Nanobody design against 2-oxoglutarate dehydrogenase E2

A binder at this site has to cover nonpolar side chains while satisfying the polar groups right beside them. The surface is made of strands and loops, where valine and leucine lie among glutamates, an arginine and exposed backbone, and any polar group that loses its water needs a new partner. The target is a sequence from the E2 component (dihydrolipoamide succinyltransferase) of 2-oxoglutarate dehydrogenase from Actinomycetes, and the binder is a 121-residue nanobody.

Target sequence: MFEVRMPQLGETVSTGTVNVWLKSVGEAVRADEPLLEIGTDKVDTEIEAQADGTLLEIRVGEGEEVPVGTVLAVIG

Starting nanobody: QVQLVESGGGLVQAGGSLRLSCAASGFTGEILAMHWYRQAPGKEREWVAAIIIANGETHYADSVKGRFTISRDNAKNTVYLQMNSLKPEDTAVYYCNVAARKRRHGSESYWGQGTQVTVSS

Predicted complex (target, then binder):
């Protein structure tokens, strides 16, 4: 079970927005595959899956802004 | 209108069993996965189990593996949680959650109102 969390993209950045999901719940994912794009007021970046598995759940939808550390999705 | 209705909760002694049901209705998009969560008093809501609808894959939190089984009725969009060997720490409100397709990627999440499970020692 792997929790995908909103990363800290800069020292002064405390939140980020999910711009777009690149996988759907139920899809197989591999480590290093693109999983979603996130953004801040400074930068957009693509987040890769850090584990092999199945995308079990998306907890934060497209357009939502959440604090660093928030669980975005679960791979299992 | 989307509805998720949990049932089957109650009071049971430690070592006992309960079976929870969650009936989903009113969805216009494809249901992708169904989950159980629980929330004990004073604690954050925690994930318990998931079933992937397309292929029937099941996944469990470590705290319930070997004791709980998630399953579904293919004809009715109903998911079950069979809870065996219950412990007092399993006491919580159990919530059904559905992930449904709304766009090509991603999903939208829907929650039931919960059913109370109380395990006495």
């Amino acid at each position: 079970m792997f929790e995908v969390r909103m990363p800290q993209l800069g020292e002064t950045v405390s939140t980020g927005t999910v711009n777009v999901w690149l996988k759907s719940v139920g899809e197989a994912v591999r480590a290093d595959e693109p999983l979603l794009e996130i953004g801040t007021d400074k930068v957009d970046t693509e987040i890769e899956a850090q584990a092999d598995g199945t995308l079990l759940e998306i907890r934060v939808g497209e357009g939502e802004e959440v604090p660093v550390g928030t669980v975005l999705a679960v791979i299992g | 209108q989307v509805q998720l209705v949990e049932s089957g909760g109650g009071l049971v002694q430690a070592g006992g069993s309960l079976r929870l049901s969650c009936a989903a209705s009113g969805f216009t998009g494809e249901i992708l996965a169904m989950h159980w969560y629980r929330q004990a008093p004073g604690k954050e809501r925690e994930w318990v189990a998931a079933i992937i609808i397309a292929n029937g894959e099941t996944h469990y939190a470590d705290s319930v593996k070997g004791r709980f089984t998630i399953s579904r009725d293919n004809a009715k969009n109903t998911v079950y949680l069979q809870m065996n060997s219950l412990k007092p720490e399993d006491t919580a409100v159990y919530y059904c959650n559905v992930a449904a397709r709304k766009r090509r990627h991603g999903s939208e999440s829907y929650w039931g109102q919960g059913t109370q499970v109380t395990v006495s020692s």

All structures and effects on binding described here are computed by a prediction model, not measured in a laboratory. Residues are numbered sequentially along each chain, not by an antibody scheme. Each round applies its changes to the reference, the best design so far, and is judged against it.

Round 1 makes R103M in CDR3, where the binder's Arg103 forms a salt bridge with target Glu62. Predicted binding is about the same, and the starting design remains the reference. The model cannot place the methionine reliably, but the result suggests that the charge pair adds little.

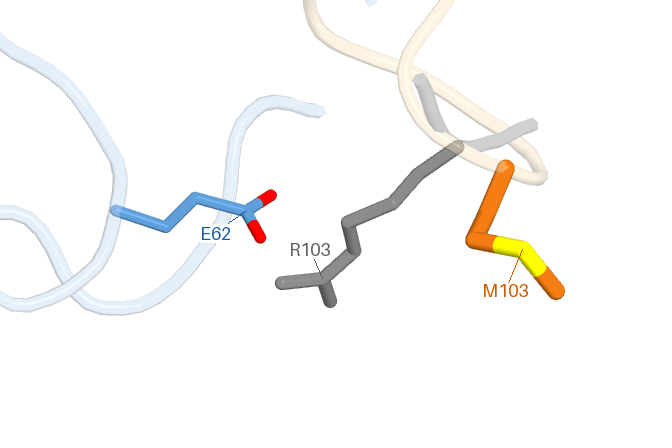
R103M is shown beside target Glu62, with the old side chain gray, the new one orange and the target's residues blue. Only one of the repeated predictions is pictured each time, with dashes for its possible hydrogen bonds; a bond that most other predictions lack is treated as absent in the text.

Round 2 tries A99I, also in CDR3, replacing an alanine that rests against target Val25. The modelled interaction gets weaker, so alanine stays. No dependable geometry emerges for the isoleucine, whose branching close to the backbone may be awkward here.

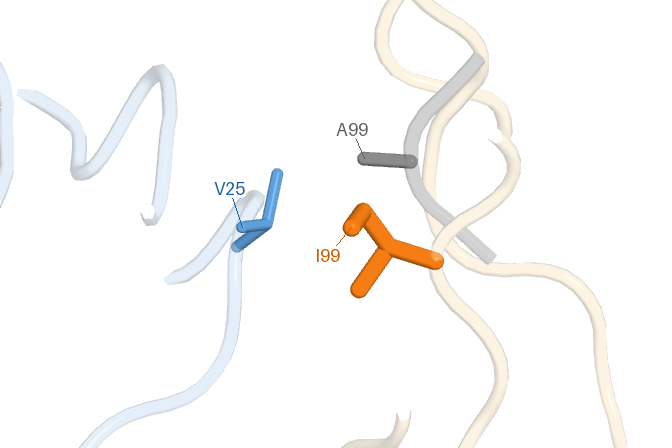
A99I is shown next to target Val25.

Round 3 combines H59L/S107G. The binder's His59, in CDR2, lies against target Leu56, and its Ser107, in CDR3, against target Val25. The pair is computed to be roughly neutral and is not kept. The new contacts are uncertain, though neither original side chain appears essential.

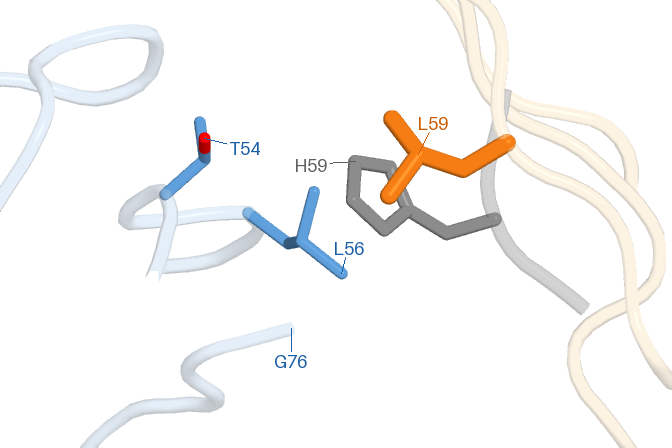
H59L is shown with target Thr54, Leu56 and Gly76.

Round 4 introduces L32K in CDR1, where the leucine touches target Val25. This variant is predicted to bind worse and is dropped. The lysine's position is unresolved, but a charged group is plausibly a poor substitute for leucine beside a nonpolar valine.

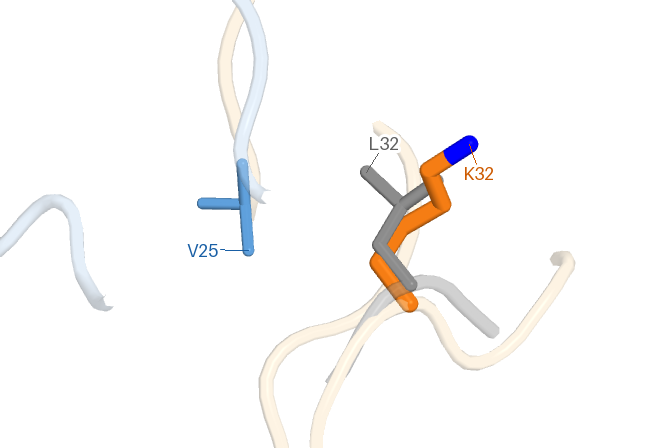
L32K is shown beside target Val25.

Round 5 makes H35Y in CDR1. The histidine hydrogen-bonds to the backbone of target Leu56 and leans on target Glu57. By the model, binding is about as likely as before, and histidine is retained. Tyrosine reproduces both interactions, which probably explains the tolerance. Elsewhere, binder Arg104 loses its backbone hydrogen bond to target Ser24, and binder Ser107 leaves target Val25.

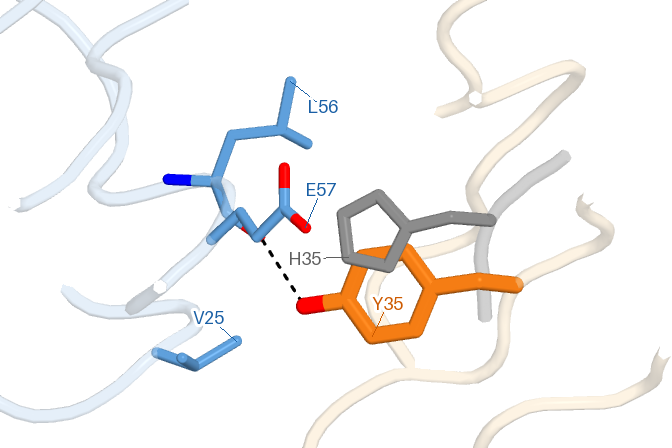
H35Y is shown with target Val25, Leu56 and Glu57.

Round 6 applies A99Q to the CDR3 alanine that sits on target Val25. The variant is predicted to bind better and becomes the reference. Glutamine keeps that contact, extends along target Glu57 and hydrogen-bonds to the backbone of target Ile58. Binder Tyr37 also gains a hydrogen bond to target Arg59, and binder His105 meets target Lys23. The likely advantage is a slender stem that fits beside the valine and carries an amide out to the target's strand.

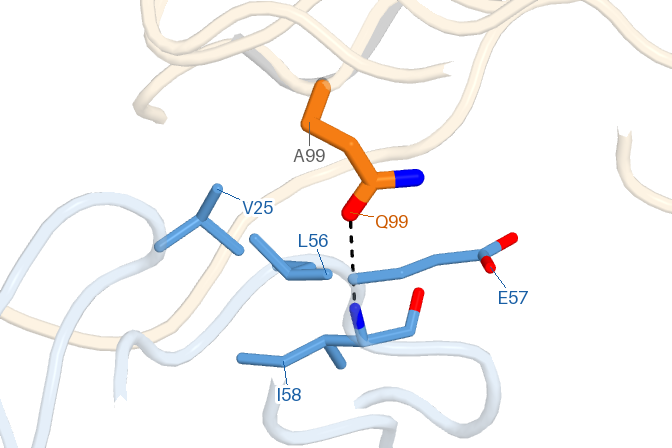
A99Q is shown with target Val25, Leu56, Glu57 and Ile58.

Round 7 pairs N97S/Q99L in CDR3. Binder Asn97 only grazes target Glu57, while Gln99 contacts target Val25, Glu57 and the Ile58 backbone. The modelled interaction gets much weaker, and the reference stands. Neither new residue is placed with confidence. Leucine cannot make glutamine's side-chain hydrogen bond, a likely cost, although the serine may contribute too.

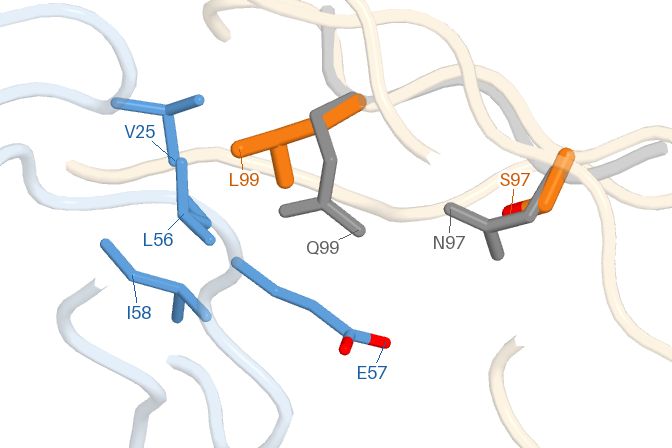
N97S/Q99L is laid onto the earlier design's pose, with target Val25, Leu56, Glu57 and Ile58.

Round 8 makes Q99T alone, replacing the glutamine that reaches past target Val25 to the Ile58 backbone. The change is computed to be strongly unfavorable and is discarded. Its contacts are uncertain, but threonine is short and branches early, like isoleucine, so polarity without the reach and shape of glutamine seems insufficient.

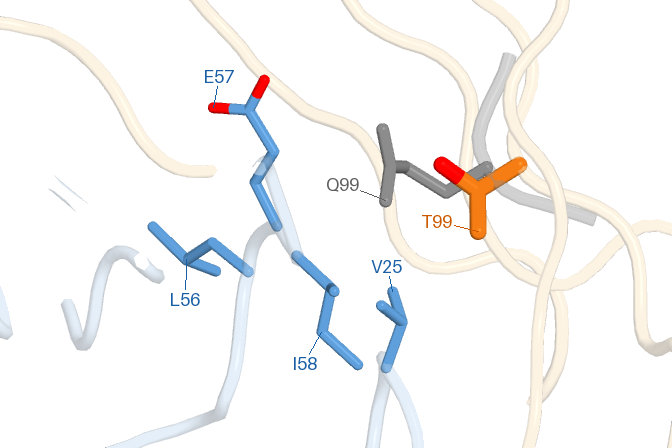
Q99T is shown with target Val25, Leu56, Glu57 and Ile58.

Round 9 tests L32F/S107T, changing a CDR1 and a CDR3 residue that both touch target Val25. By the model, this variant is far less likely to bind, and neither change is kept. There is no trustworthy structure to inspect. Both replacements add bulk and might crowd the valine, but their effects cannot be separated.

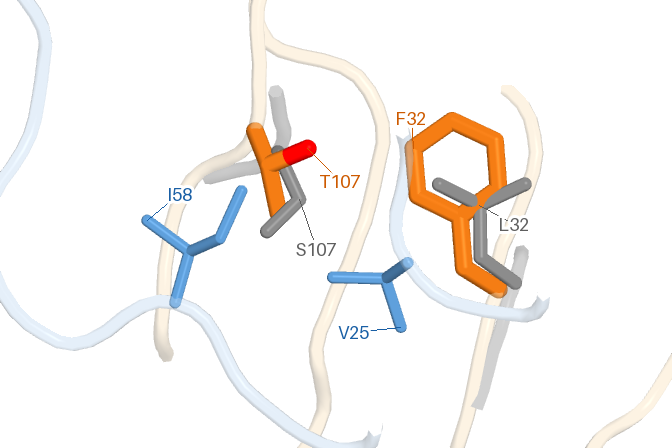
L32F/S107T is shown with target Val25 and Ile58.

Round 10 makes H35F. In the reference, binder His35 lies against target Leu56 and hydrogen-bonds to its backbone. The variant is predicted to bind much worse, so histidine stays. Phenylalanine has no well-defined placement. Since tyrosine is tolerated in the starting design, the missing polar group is a likelier cause than ring size.

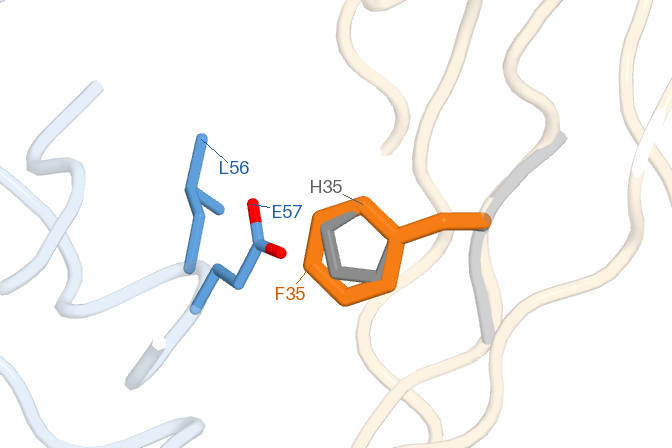
H35F is shown with target Leu56 and Glu57.

Round 11 tries L32G, removing the CDR1 side chain that covers target Val25. The modelled interaction weakens, and leucine is retained. Glycine hardly reaches the valine, and the lost nonpolar cover is the probable cost. The salt bridge from binder Arg103 to target Glu62 also disappears, while binder Ile52 gains contact with target Leu56 and binder Ser107 with target Ile58.

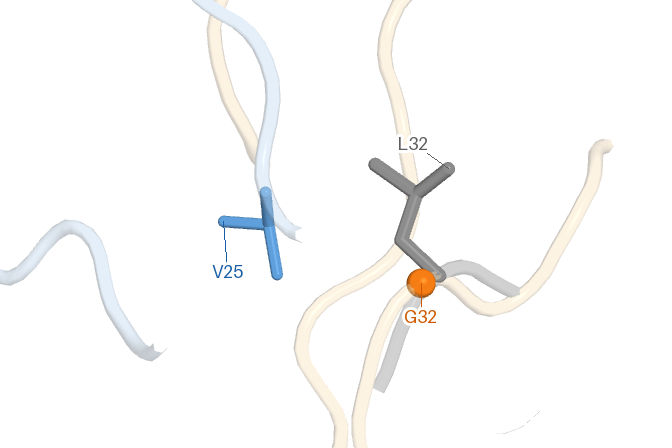
L32G is shown beside target Val25.

Round 12 combines R104P/G106D in CDR3. Both old residues hydrogen-bond through their backbones, Arg104 to target Ser24 and Gly106 to the backbone of target Lys23. The pair is computed to be favorable and joins A99Q in the reference.

Binder Pro104 preserves the bond to target Ser24. Binder Asp106 now lies against target Gly61 and Glu62 and hydrogen-bonds to the latter's backbone, despite bringing negative charges together. Binder His105 gains a hydrogen bond to target Ser24, while binder His59 and Ser107 lose contact with target Gly76 and Val25, respectively. Proline may stiffen the loop while aspartate supplies a new attachment, but neither can be credited alone.

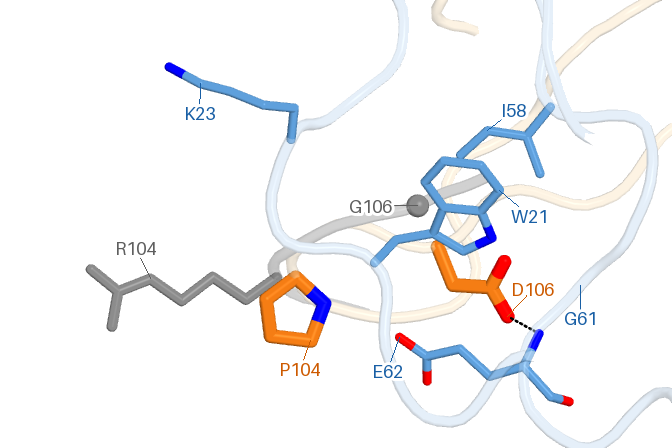
R104P/G106D is shown with target Trp21, Lys23, Ile58, Gly61 and Glu62.

Round 13 makes L32F/N97R, replacing the leucine on target Val25 and the asparagine that just brushes target Glu57. Binding becomes much less likely, by the model, and the reference is unchanged. The new arrangement is uncertain. Either larger side chain could be hard to accommodate.

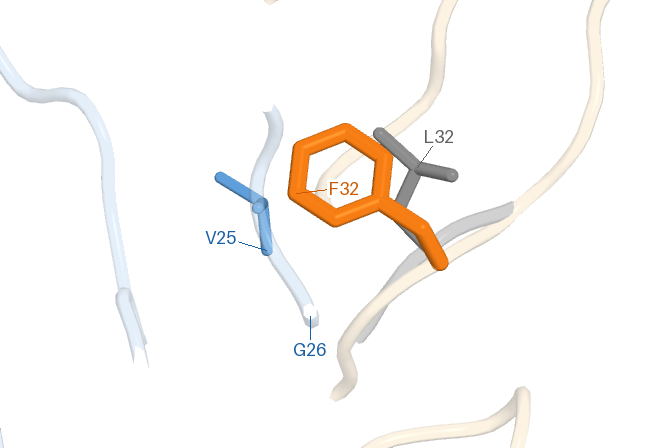
L32F is laid onto the earlier design's pose, with target Val25 and Gly26.

Round 14 applies R103G to the CDR3 arginine that pairs with target Glu62. The modelled interaction gets stronger, and this variant becomes the reference. Glycine makes no consistent contact with the target, so contacts do not explain the gain. Because methionine is neutral here in the starting design, backbone freedom beside binder Pro104 may matter more than removal of the charge.

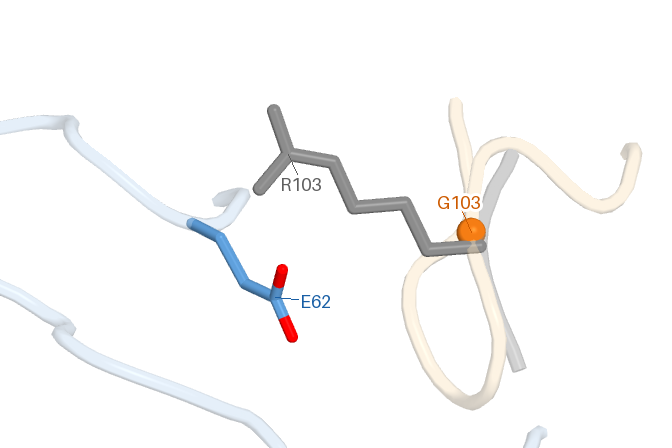
R103G is shown beside target Glu62.

Round 15 introduces A33P in CDR1, where alanine makes only glancing contact with target Val25 and Leu56. The variant is predicted to bind far worse and is set aside. The model settles on no clear geometry. Proline restricts the backbone and removes its amide hydrogen, which could disturb nearby binder residues Leu32 and His35.

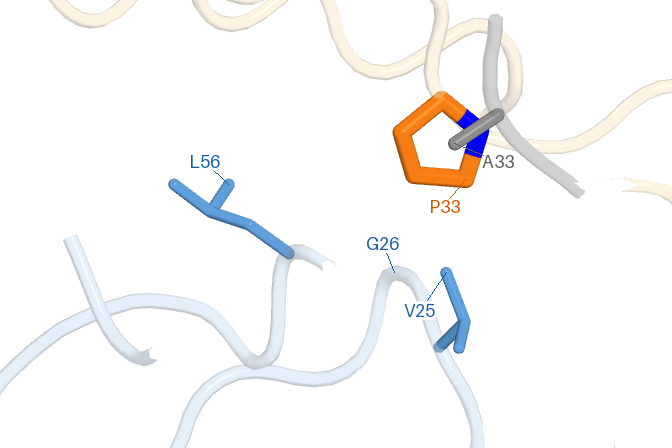
A33P is shown with target Val25, Gly26 and Leu56.

Round 16 tests L32I/N97R, at the leucine touching target Val25 and the asparagine at the fringe of target Glu57. The combination is computed to be highly unfavorable and is not adopted. Isoleucine still contacts the valine, and arginine forms a salt bridge with the glutamate, against which binder His35 now also rests. These contacts do not account for the loss. Both variants containing N97R fare badly, casting suspicion on the arginine, but it is never tested alone.

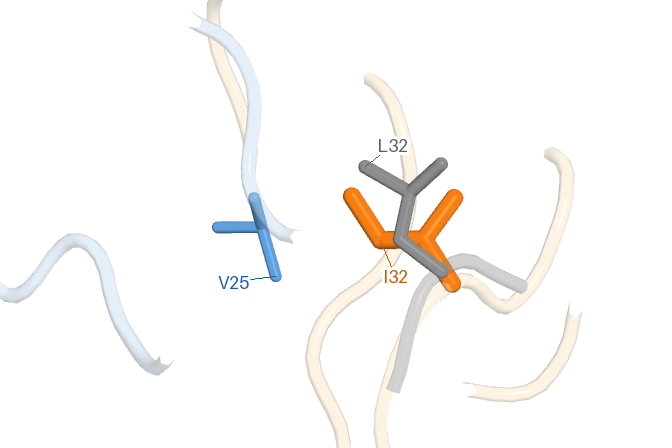
L32I is shown next to target Val25.

Round 17 pairs Q99Y/H105Q in CDR3. Binder Gln99 contacts target Val25, Glu57 and the Ile58 backbone. Binder His105 lies against target Trp21, Leu22 and Lys23 and hydrogen-bonds to target Ser24. The modelled interaction becomes far weaker, and both changes are dropped. Neither replacement can be located reliably. Each removes a well-connected residue, so either or both could be responsible.

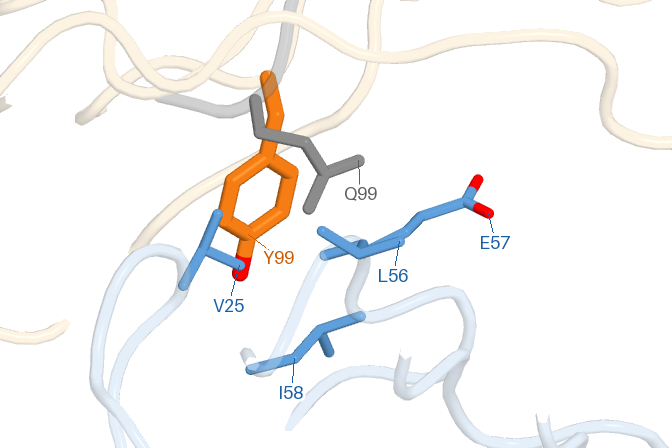
Q99Y is shown with target Val25, Leu56, Glu57 and Ile58.

The best design overall is the reference from round 14, carrying A99Q/R103G/R104P/G106D. It is predicted to bind far better than the starting nanobody, and its interface is modelled with confidence.

Final nanobody: QVQLVESGGGLVQAGGSLRLSCAASGFTGEILAMHWYRQAPGKEREWVAAIIIANGETHYADSVKGRFTISRDNAKNTVYLQMNSLKPEDTAVYYCNVQARKGPHDSESYWGQGTQVTVSS

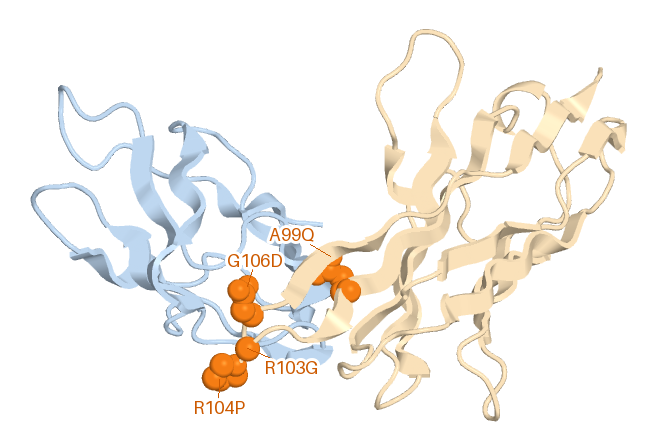
The whole final complex is shown with the target pale blue, the binder pale orange and the side chains that differ from the start as orange spheres.

The predictions favor a binder that covers target Val25 and hydrogen-bonds to the backbone of target Leu56 and Ile58. On the binder, that means leucine at position 32, a ring able to hydrogen-bond at 35, and the long, polar glutamine at 99. Several untested binder residues surround this core: Tyr37 hydrogen-bonds to target Glu57 and Arg59, Trp47 covers target Met1, and Ile52 and the binder's own Glu57 meet target Thr54.

Further along CDR3, the model prefers glycine at 103 and the combination of Pro104 and Asp106. In that loop, binder Arg101, Pro104 and His105 hydrogen-bond to target Ser24, and Asp106 reaches the backbone of target Glu62.

The predictions argue against lysine or glycine at binder position 32, proline at 33, phenylalanine at 35, and isoleucine or threonine at 99. Phenylalanine at 32, arginine at 97 and leucine or tyrosine at 99 are also suspect, though only from paired changes. A salt bridge to one of this target's glutamates is no guarantee of better predicted binding, and the model appears to reward a close nonpolar fit and hydrogen bonds to the target's backbone more reliably.